Q: The target is a DUF6891 domain-containing protein from the PVC group, with this sequence: MVRSGFYSRDRLLEIFTEEMYAPDELDPAEVSAELDAQFTQYEEEKQSYPPTTDCDRLDAAFKMMNERGVVAIQNAGYTQSDGFEDVGESYNQHPNKESVLGYCFYHGQDLERAVNGVGLYFAFGPVDPADEQTVGIEVGNIVRDSLERNGLAVEWDGTFENRLSVPKLNWQKR

The starting binder is an antibody Fv: VH: QVQLVQSGAEVKKPGASVKVSCKAFGYNITNSLIHWVRQAPGQGLEWVGWILPVLGITNYAQKFQGRVTMTRDTSISTAYMELSRLRSDDTAVYYCARAVSLLSYNYIWGQGTMVTVSS VL: DIQMTQSPSSVSASVGDRVTIACRASESVFDALNWYQQRPGKAPQLLIYAASKLASGVPSRFSGSGSGTDFTLTINSLQPEDFATYYCQQDFTQRFTFGGGTKLEIK

Predicted structure:
Amino acid sequence: MVRSGFYSRDRLLEIFTEEMYAPDELDPAEVSAELDAQFTQYEEEKQSYPPTTDCDRLDAAFKMMNERGVVAIQNAGYTQSDGFEDVGESYNQHPNKESVLGYCFYHGQDLERAVNGVGLYFAFGPVDPADEQTVGIEVGNIVRDSLERNGLAVEWDGTFENRLSVPKLNWQKR
Amino acid sequence: QVQLVQSGAEVKKPGASVKVSCKAFGYNITNSLIHWVRQAPGQGLEWVGWILPVLGITNYAQKFQGRVTMTRDTSISTAYMELSRLRSDDTAVYYCARAVSLLSYNYIWGQGTMVTVSS
Amino acid sequence: DIQMTQSPSSVSASVGDRVTIACRASESVFDALNWYQQRPGKAPQLLIYAASKLASGVPSRFSGSGSGTDFTLTINSLQPEDFATYYCQQDFTQRFTFGGGTKLEIK
Repeated sequence: MVRSGFYSRDRLLEIFTEEMYAPDELDPAEVSAELDAQFTQYEEEKQSYPPTTDCDRLDAAFKMMNERGVVAIQNAGYTQSDGFEDVGESYNQHPNKESVLGYCFYHGQDLERAVNGVGLYFAFGPVDPADEQTVGIEVGNIVRDSLERNGLAVEWDGTFENRLSVPKLNWQKR
Repeated sequence: QVQLVQSGAEVKKPGASVKVSCKAFGYNITNSLIHWVRQAPGQGLEWVGWILPVLGITNYAQKFQGRVTMTRDTSISTAYMELSRLRSDDTAVYYCARAVSLLSYNYIWGQGTMVTVSS
Repeated sequence: DIQMTQSPSSVSASVGDRVTIACRASESVFDALNWYQQRPGKAPQLLIYAASKLASGVPSRFSGSGSGTDFTLTINSLQPEDFATYYCQQDFTQRFTFGGGTKLEIK
């Protein structure tokens, strides 16, 4: 998760020592030392990143999705259930709910796979569940188009039943 | 303290419908994904589906498509599962559950609702 | 839906034994495979998430392995409290699926 670029060193220490495990399960000093080593290596790796990364392309694609009526959230929770809860919260706070067609997200477990080079998978769908085969497919098309227009190669069979992916993604986040 | 309290046991005849409720206490269900899982006597766990109450978004296991409907009333913090055209093999304890941790794998479970389908 | 097949459906073993339980998915779920323990009359409890990661509070005698379609739960040196039913479960897709369960009984 260090190379994901979403978490500070102190936040990761809190997650490992207080949230994922009981306070006494891991030695905080050992966790802290390993995090320091990992963040040092990450800072060294950043110096070799290209001017425009695939993560920059993702950011632009997600911005485009949101402009096109899709509640699009990067790193939404850790599990798929967390991701849907984040969509619900974002929708509930959305200033113009009537303009929202659907949602798109990848969650923390998807992120872990992408950081490890397996590709990135996206959940998507309509805000009205009765419209899965109509608006849901339209949302999928918006997601695919937004990713492709921003230079990311998409794999998707065009159905609501199957996840959409960017199978070749080089995770480099500053 | 978060609790999920389900409606009481039901006895139904084949072909009828049943609607099980799941009320949350100490927690607002609006943004929380609620799963429904059943377990027939002496059998394994079977996922029925989930609902996201704020939007009414649902996903159902293929086996239950067309027979199950999940709904909610967020004003009373309650989720519902309705199963129609009941058969004897629908006899089971029906549970609602929600995740409670960063990992979302640790669940709070309702006490279960026994639904018995017999002629 | 992705079908999850567990084997064996039951196993008899003695305290101190090593037991392995298999789970096979009909399609790749990558590492999105969890293992749960359910003792009689109790709610299921998480043992392993992401195929191989131990949940908080779970003894190190439990381990998980596998990726893609083939997964294994291993229990080293069985204890009396380990006699229960074990389920694999995938959460890669929006429609979760449980395996059929493996009942671990005392010999």

Where is the site?

A: It spans helix residues from Q80 to N92 and Q109 to R113, plus nearby strands and loops. Target residues are unprefixed, while H: and L: mark the binder's heavy and light chains, each numbered sequentially. All structures and effects here are computed, not measured.

Q: L:D91 makes a backbone hydrogen bond to Q80, and L:F96 grazes Q80 and S81. Is binding diminished in the mutant with L:D91Y and L:F96R?

A: Yes, predicted binding is greatly diminished. No reliable pose emerges to explain why, and neither change can be singled out. The start remains the template.

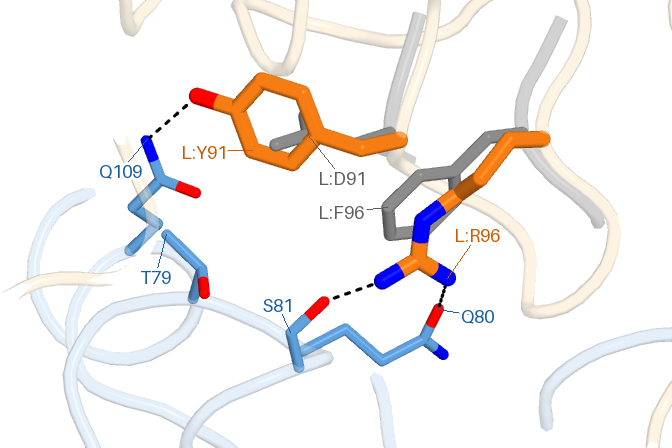
L:D91Y and L:F96R near T79, Q80, S81 and Q109, with old side chains gray, new ones orange and target residues blue. Here and below, any dashes link polar atoms that lie close in one sampled model; only those that persist from model to model count as bonds in the text.

Q: H:N31 only brushes E85, G88, E89 and N92. Does H:N31F raise, lower or preserve binding?

A: It raises predicted binding. The ring packs against G88, E89 and N92, probably covering helix surface that glycine leaves open. This mutant becomes the template.

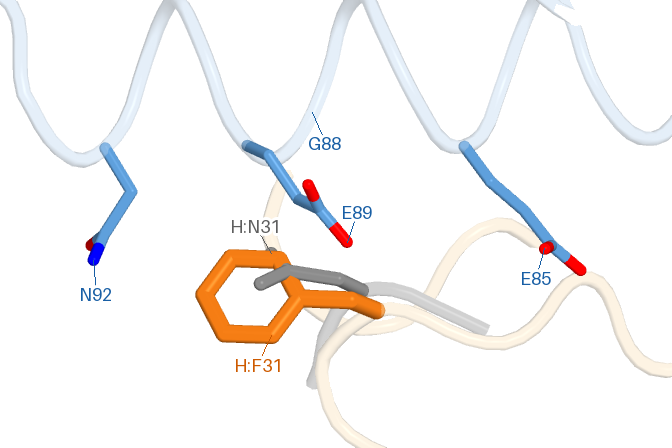
H:N31F beside E85, G88, E89 and N92.

Q: How would H:F31H, replacing that ring on G88, E89 and N92, alter the interaction?

A: It should weaken it sharply. The binder cannot be placed with confidence, but a smaller, more polar ring may suit this patch poorly.

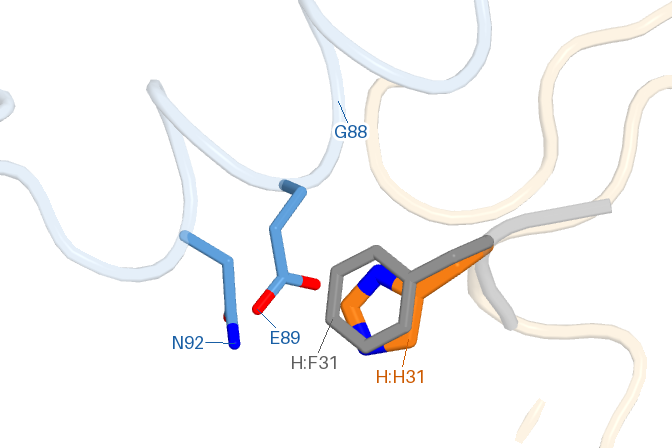
H:F31H with G88, E89 and N92.

Q: L:D31 forms a salt bridge with R113. What do you predict for L:D31N?

A: Probably no change in engagement. Asparagine hydrogen-bonds to R113 and rests against it, which may offset the lost charge pairing. The template keeps aspartate.

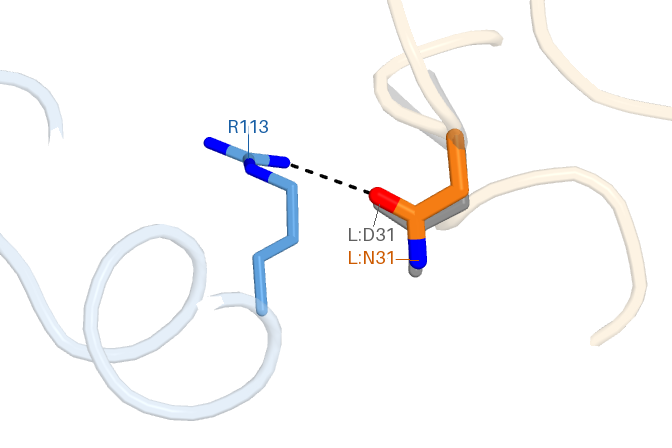
L:D31N next to R113.

Q: H:L55 lies against Y91. Could H:L55F weaken the interaction?

A: Yes, it is predicted to. Phenylalanine reaches V87 and V127 as well as Y91, and H:R98 gains a salt bridge to E85, so the contacts don't explain the loss. Leucine stays.

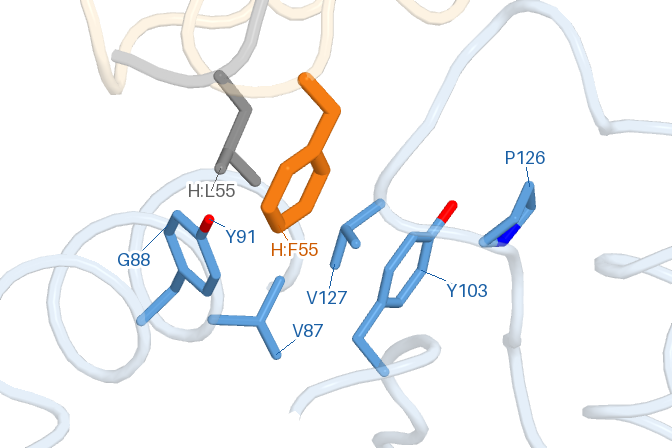
H:L55F among V87, Y91 and V127.

Q: H:F31 covers G88, E89 and N92. What happens to affinity with H:F31V?

A: Predicted affinity falls. Valine merely skims E85. Elsewhere, H:L103 gains contact with E19, but L:S56 and L:G57 lose their hydrogen bonds to E25, and L:D31 nears the like-charged E112. Phenylalanine stays, apparently offering a broad nonpolar face that asparagine, histidine and valine lack.

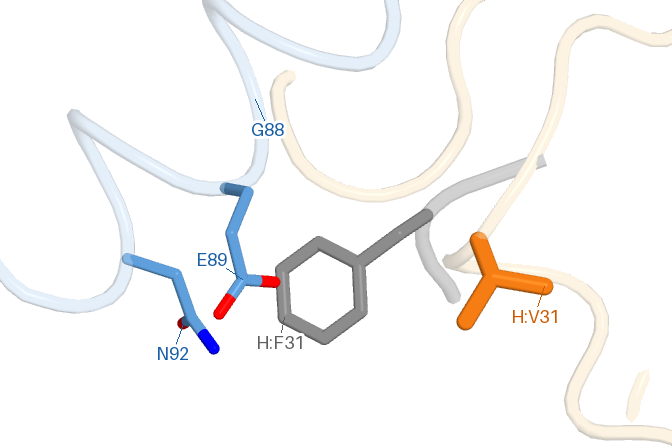
H:F31V facing G88, E89 and N92.

Q: H:L33 touches S81 and E85, and its backbone hydrogen-bonds to E85. Is binding diminished with H:L33Y?

A: Yes, severely in the prediction, which yields no dependable pose. Tyrosine may be too bulky this close to the helix, and the template keeps leucine.

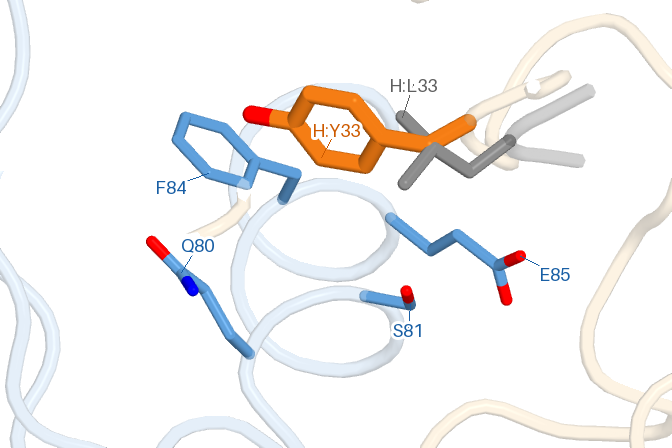
H:L33Y laid onto the template's pose, near Q80, S81, F84 and E85.

Q: H:G56 grazes P129, while H:Y105 sits against Y78 and T79 and hydrogen-bonds to Q109. Do H:G56A and H:Y105T together raise, lower or preserve binding?

A: They preserve modelled binding. Alanine still grazes P129, and threonine keeps only faint contact with T79. Either the tyrosine contributes little or the changes offset each other. Neither is kept.

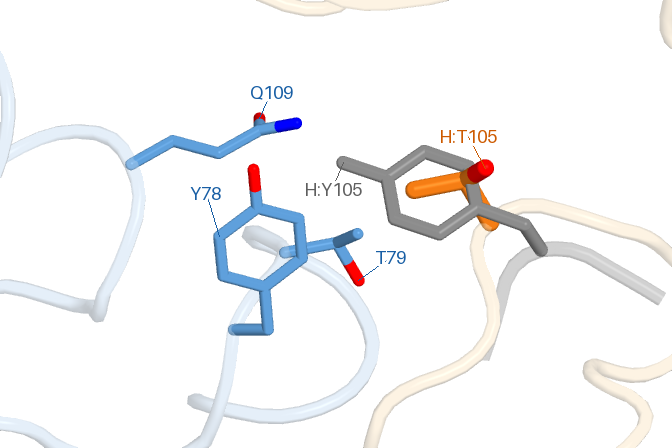
H:Y105T with Y78, T79 and Q109.

Q: L:L54 hardly reaches Y21. How would L:L54D affect the interaction?

A: It is expected to make little difference. Aspartate is similarly peripheral, which probably explains the tolerance, although L:F92 loses contact with R113. The template stands.

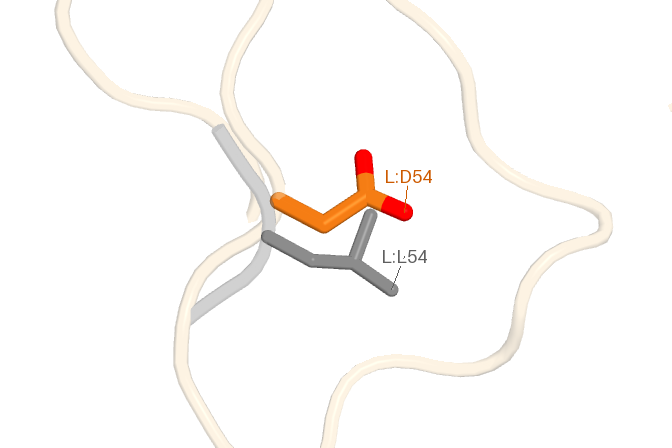
L:L54D, with no target residue close enough to draw.

Q: H:L103 rests on M20 and Y78. What is your prediction for H:L103I?

A: Probably unchanged engagement. Isoleucine keeps M20 and trades Y78 for I15, seemingly an even hydrophobic exchange. Leucine is retained.

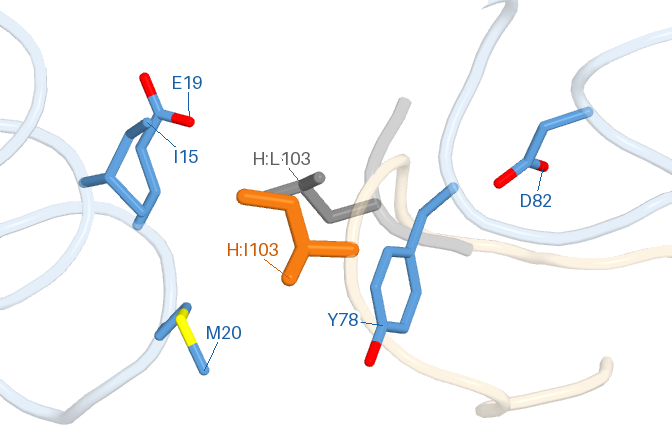
H:L103I near I15, M20 and Y78.

Q: H:S101 makes glancing contact with D82. Could H:S101R weaken the interaction?

A: Unlikely; it is predicted to strengthen it greatly. Arginine lies along D82 and forms salt bridges with D82, E85 and D86, while H:I57 gains contact with P129. Matching this acidic cluster with a long, positive side chain apparently outweighs losing the H:Y105 bond to Q109 and the packing of L:F30 and L:F92 against R113. This is the new template.

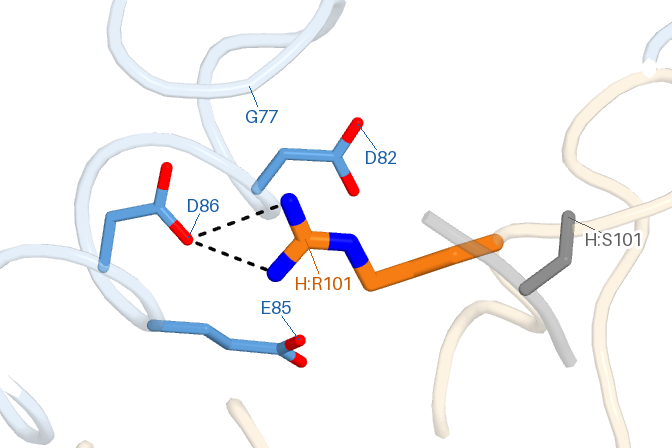
H:S101R with D82, E85 and D86.

Q: H:W50 presses against F84. What happens to affinity when H:W50I is introduced?

A: Computed affinity falls. Isoleucine still meets F84, but probably covers less of its ring. Hydrogen bonds to Y21 and E25 also disappear, though L:R95 gains a salt bridge to E132. Tryptophan stays.

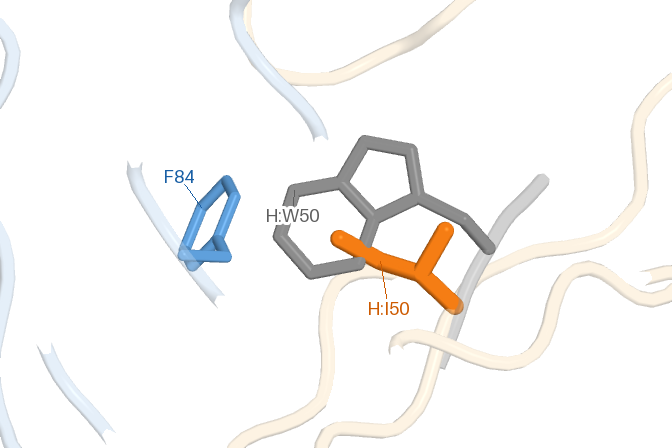
H:W50I beside F84.

Q: L:Y49 contacts M20 and Y78 and hydrogen-bonds to Y21. L:F92 lies against Y121 and R163, with a backbone bond to R163. Is binding diminished by L:Y49W plus L:F92K?

A: Yes, predicted binding is diminished. Tryptophan packs against M20, Y78 and T79 without the Y21 bond, and lysine scarcely reaches Q80 and R163. Lysine may be unwelcome beside the positive R163, but either change could be responsible. Neither is kept.

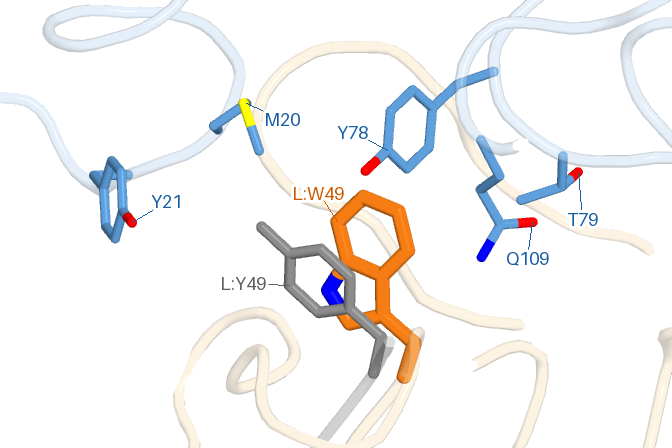
L:Y49W among M20, Y21, Y78 and T79.

Q: H:L52 leans on F84, and L:Y49 engages M20, Y21 and Y78. Does combining H:L52A with L:Y49R raise, lower or preserve binding?

A: It lowers predicted binding steeply. Alanine hardly reaches F84, while arginine only skims M20 and Y78 and lacks the Y21 bond. Thinner packing at both patches is a plausible cause, though their shares are unknown. The template stands.

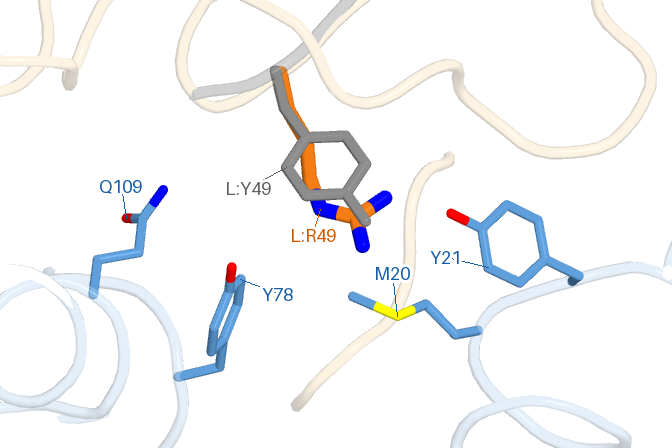
L:Y49R near M20, Y21 and Y78.

Q: H:I57 touches V127 and P129, and L:F96 brushes Q80 and S81. How would H:I57L with L:F96Y alter the interaction?

A: The pair is expected to strengthen it. Leucine packs against F84, Y103 and P129, and tyrosine hydrogen-bonds to both the side chain and backbone of S81. H:L33 also gains packing with E85, and L:R95 a salt bridge to E132. Fuller enclosure of F84 and the added hydroxyl may both help, so neither takes sole credit. Both enter the template.

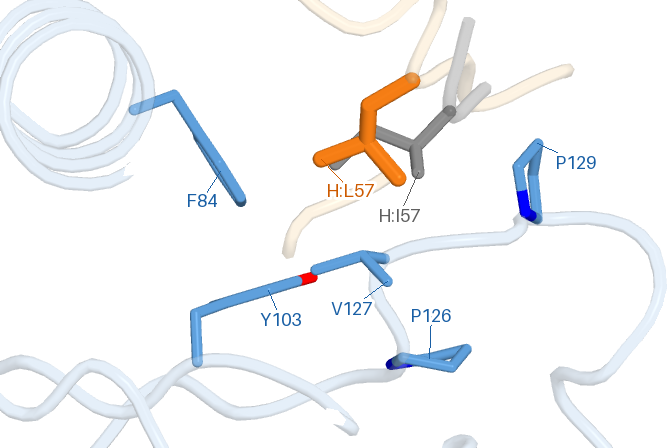
H:I57L with F84, Y103, V127 and P129.

Q: H:S104 lightly touches M20. What do you predict for H:S104G?

A: Probably no change in engagement. Glycine makes a backbone-to-backbone hydrogen bond with M20, and H:Y105 gains contact with D82, but added loop flexibility may cancel any benefit. Serine stays.

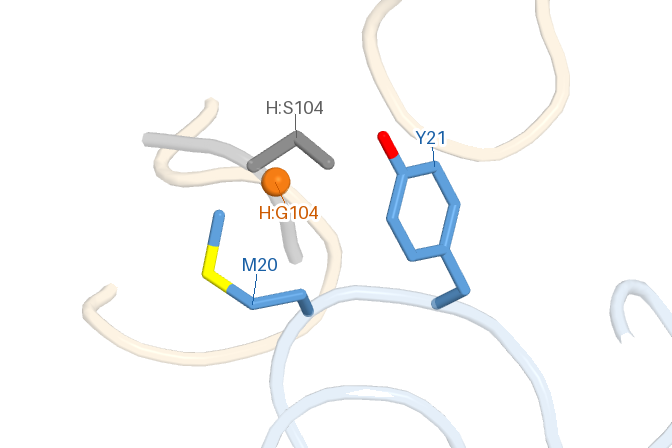
H:S104G beside M20 and Y21.

Q: Which design ranks best overall?

A: The one carrying H:N31F, H:I57L, H:S101R and L:F96Y. It is predicted to bind far better than the start, with a confidently modelled interface: VH: QVQLVQSGAEVKKPGASVKVSCKAFGYNITFSLIHWVRQAPGQGLEWVGWILPVLGLTNYAQKFQGRVTMTRDTSISTAYMELSRLRSDDTAVYYCARAVRLLSYNYIWGQGTMVTVSS VL: DIQMTQSPSSVSASVGDRVTIACRASESVFDALNWYQQRPGKAPQLLIYAASKLASGVPSRFSGSGSGTDFTLTINSLQPEDFATYYCQQDFTQRYTFGGGTKLEIK

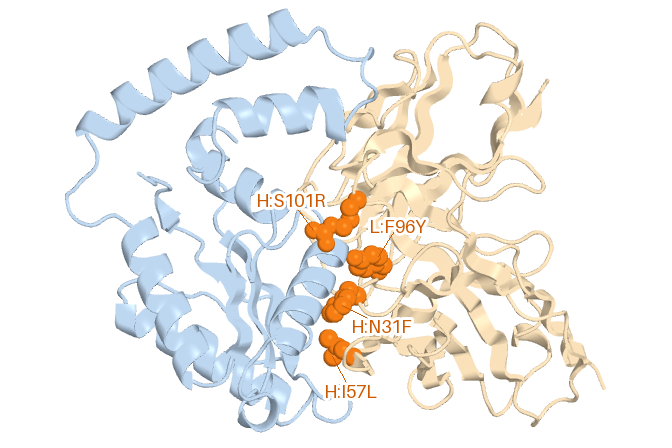
The final complex, with the target pale blue, the binder pale orange and side chains that differ from the start as orange spheres.

Q: What does this target want from a binder?

A: The predictions favor close coverage of the helix from Q80 to N92. That means arginine at H:101 facing D82, E85 and D86, and phenylalanine at H:31 over G88. Around F84 they favor hydrophobic side chains: H:L33, H:W50, H:L52 and H:L57, the last assessed only together with L:Y96, whose hydroxyl suits S81. The aromatic L:Y49 and L:F92 cover the flanking patches at M20 and Y121.

They disfavor smaller or more polar residues at H:31, bulky rings at H:33 and H:55, and shrinking H:W50. Three pairs also fare poorly: L:D91Y with L:F96R, L:Y49W with L:F92K, and H:L52A with L:Y49R. Positions L:31, L:54, H:56 and H:103 to H:105 appear more forgiving.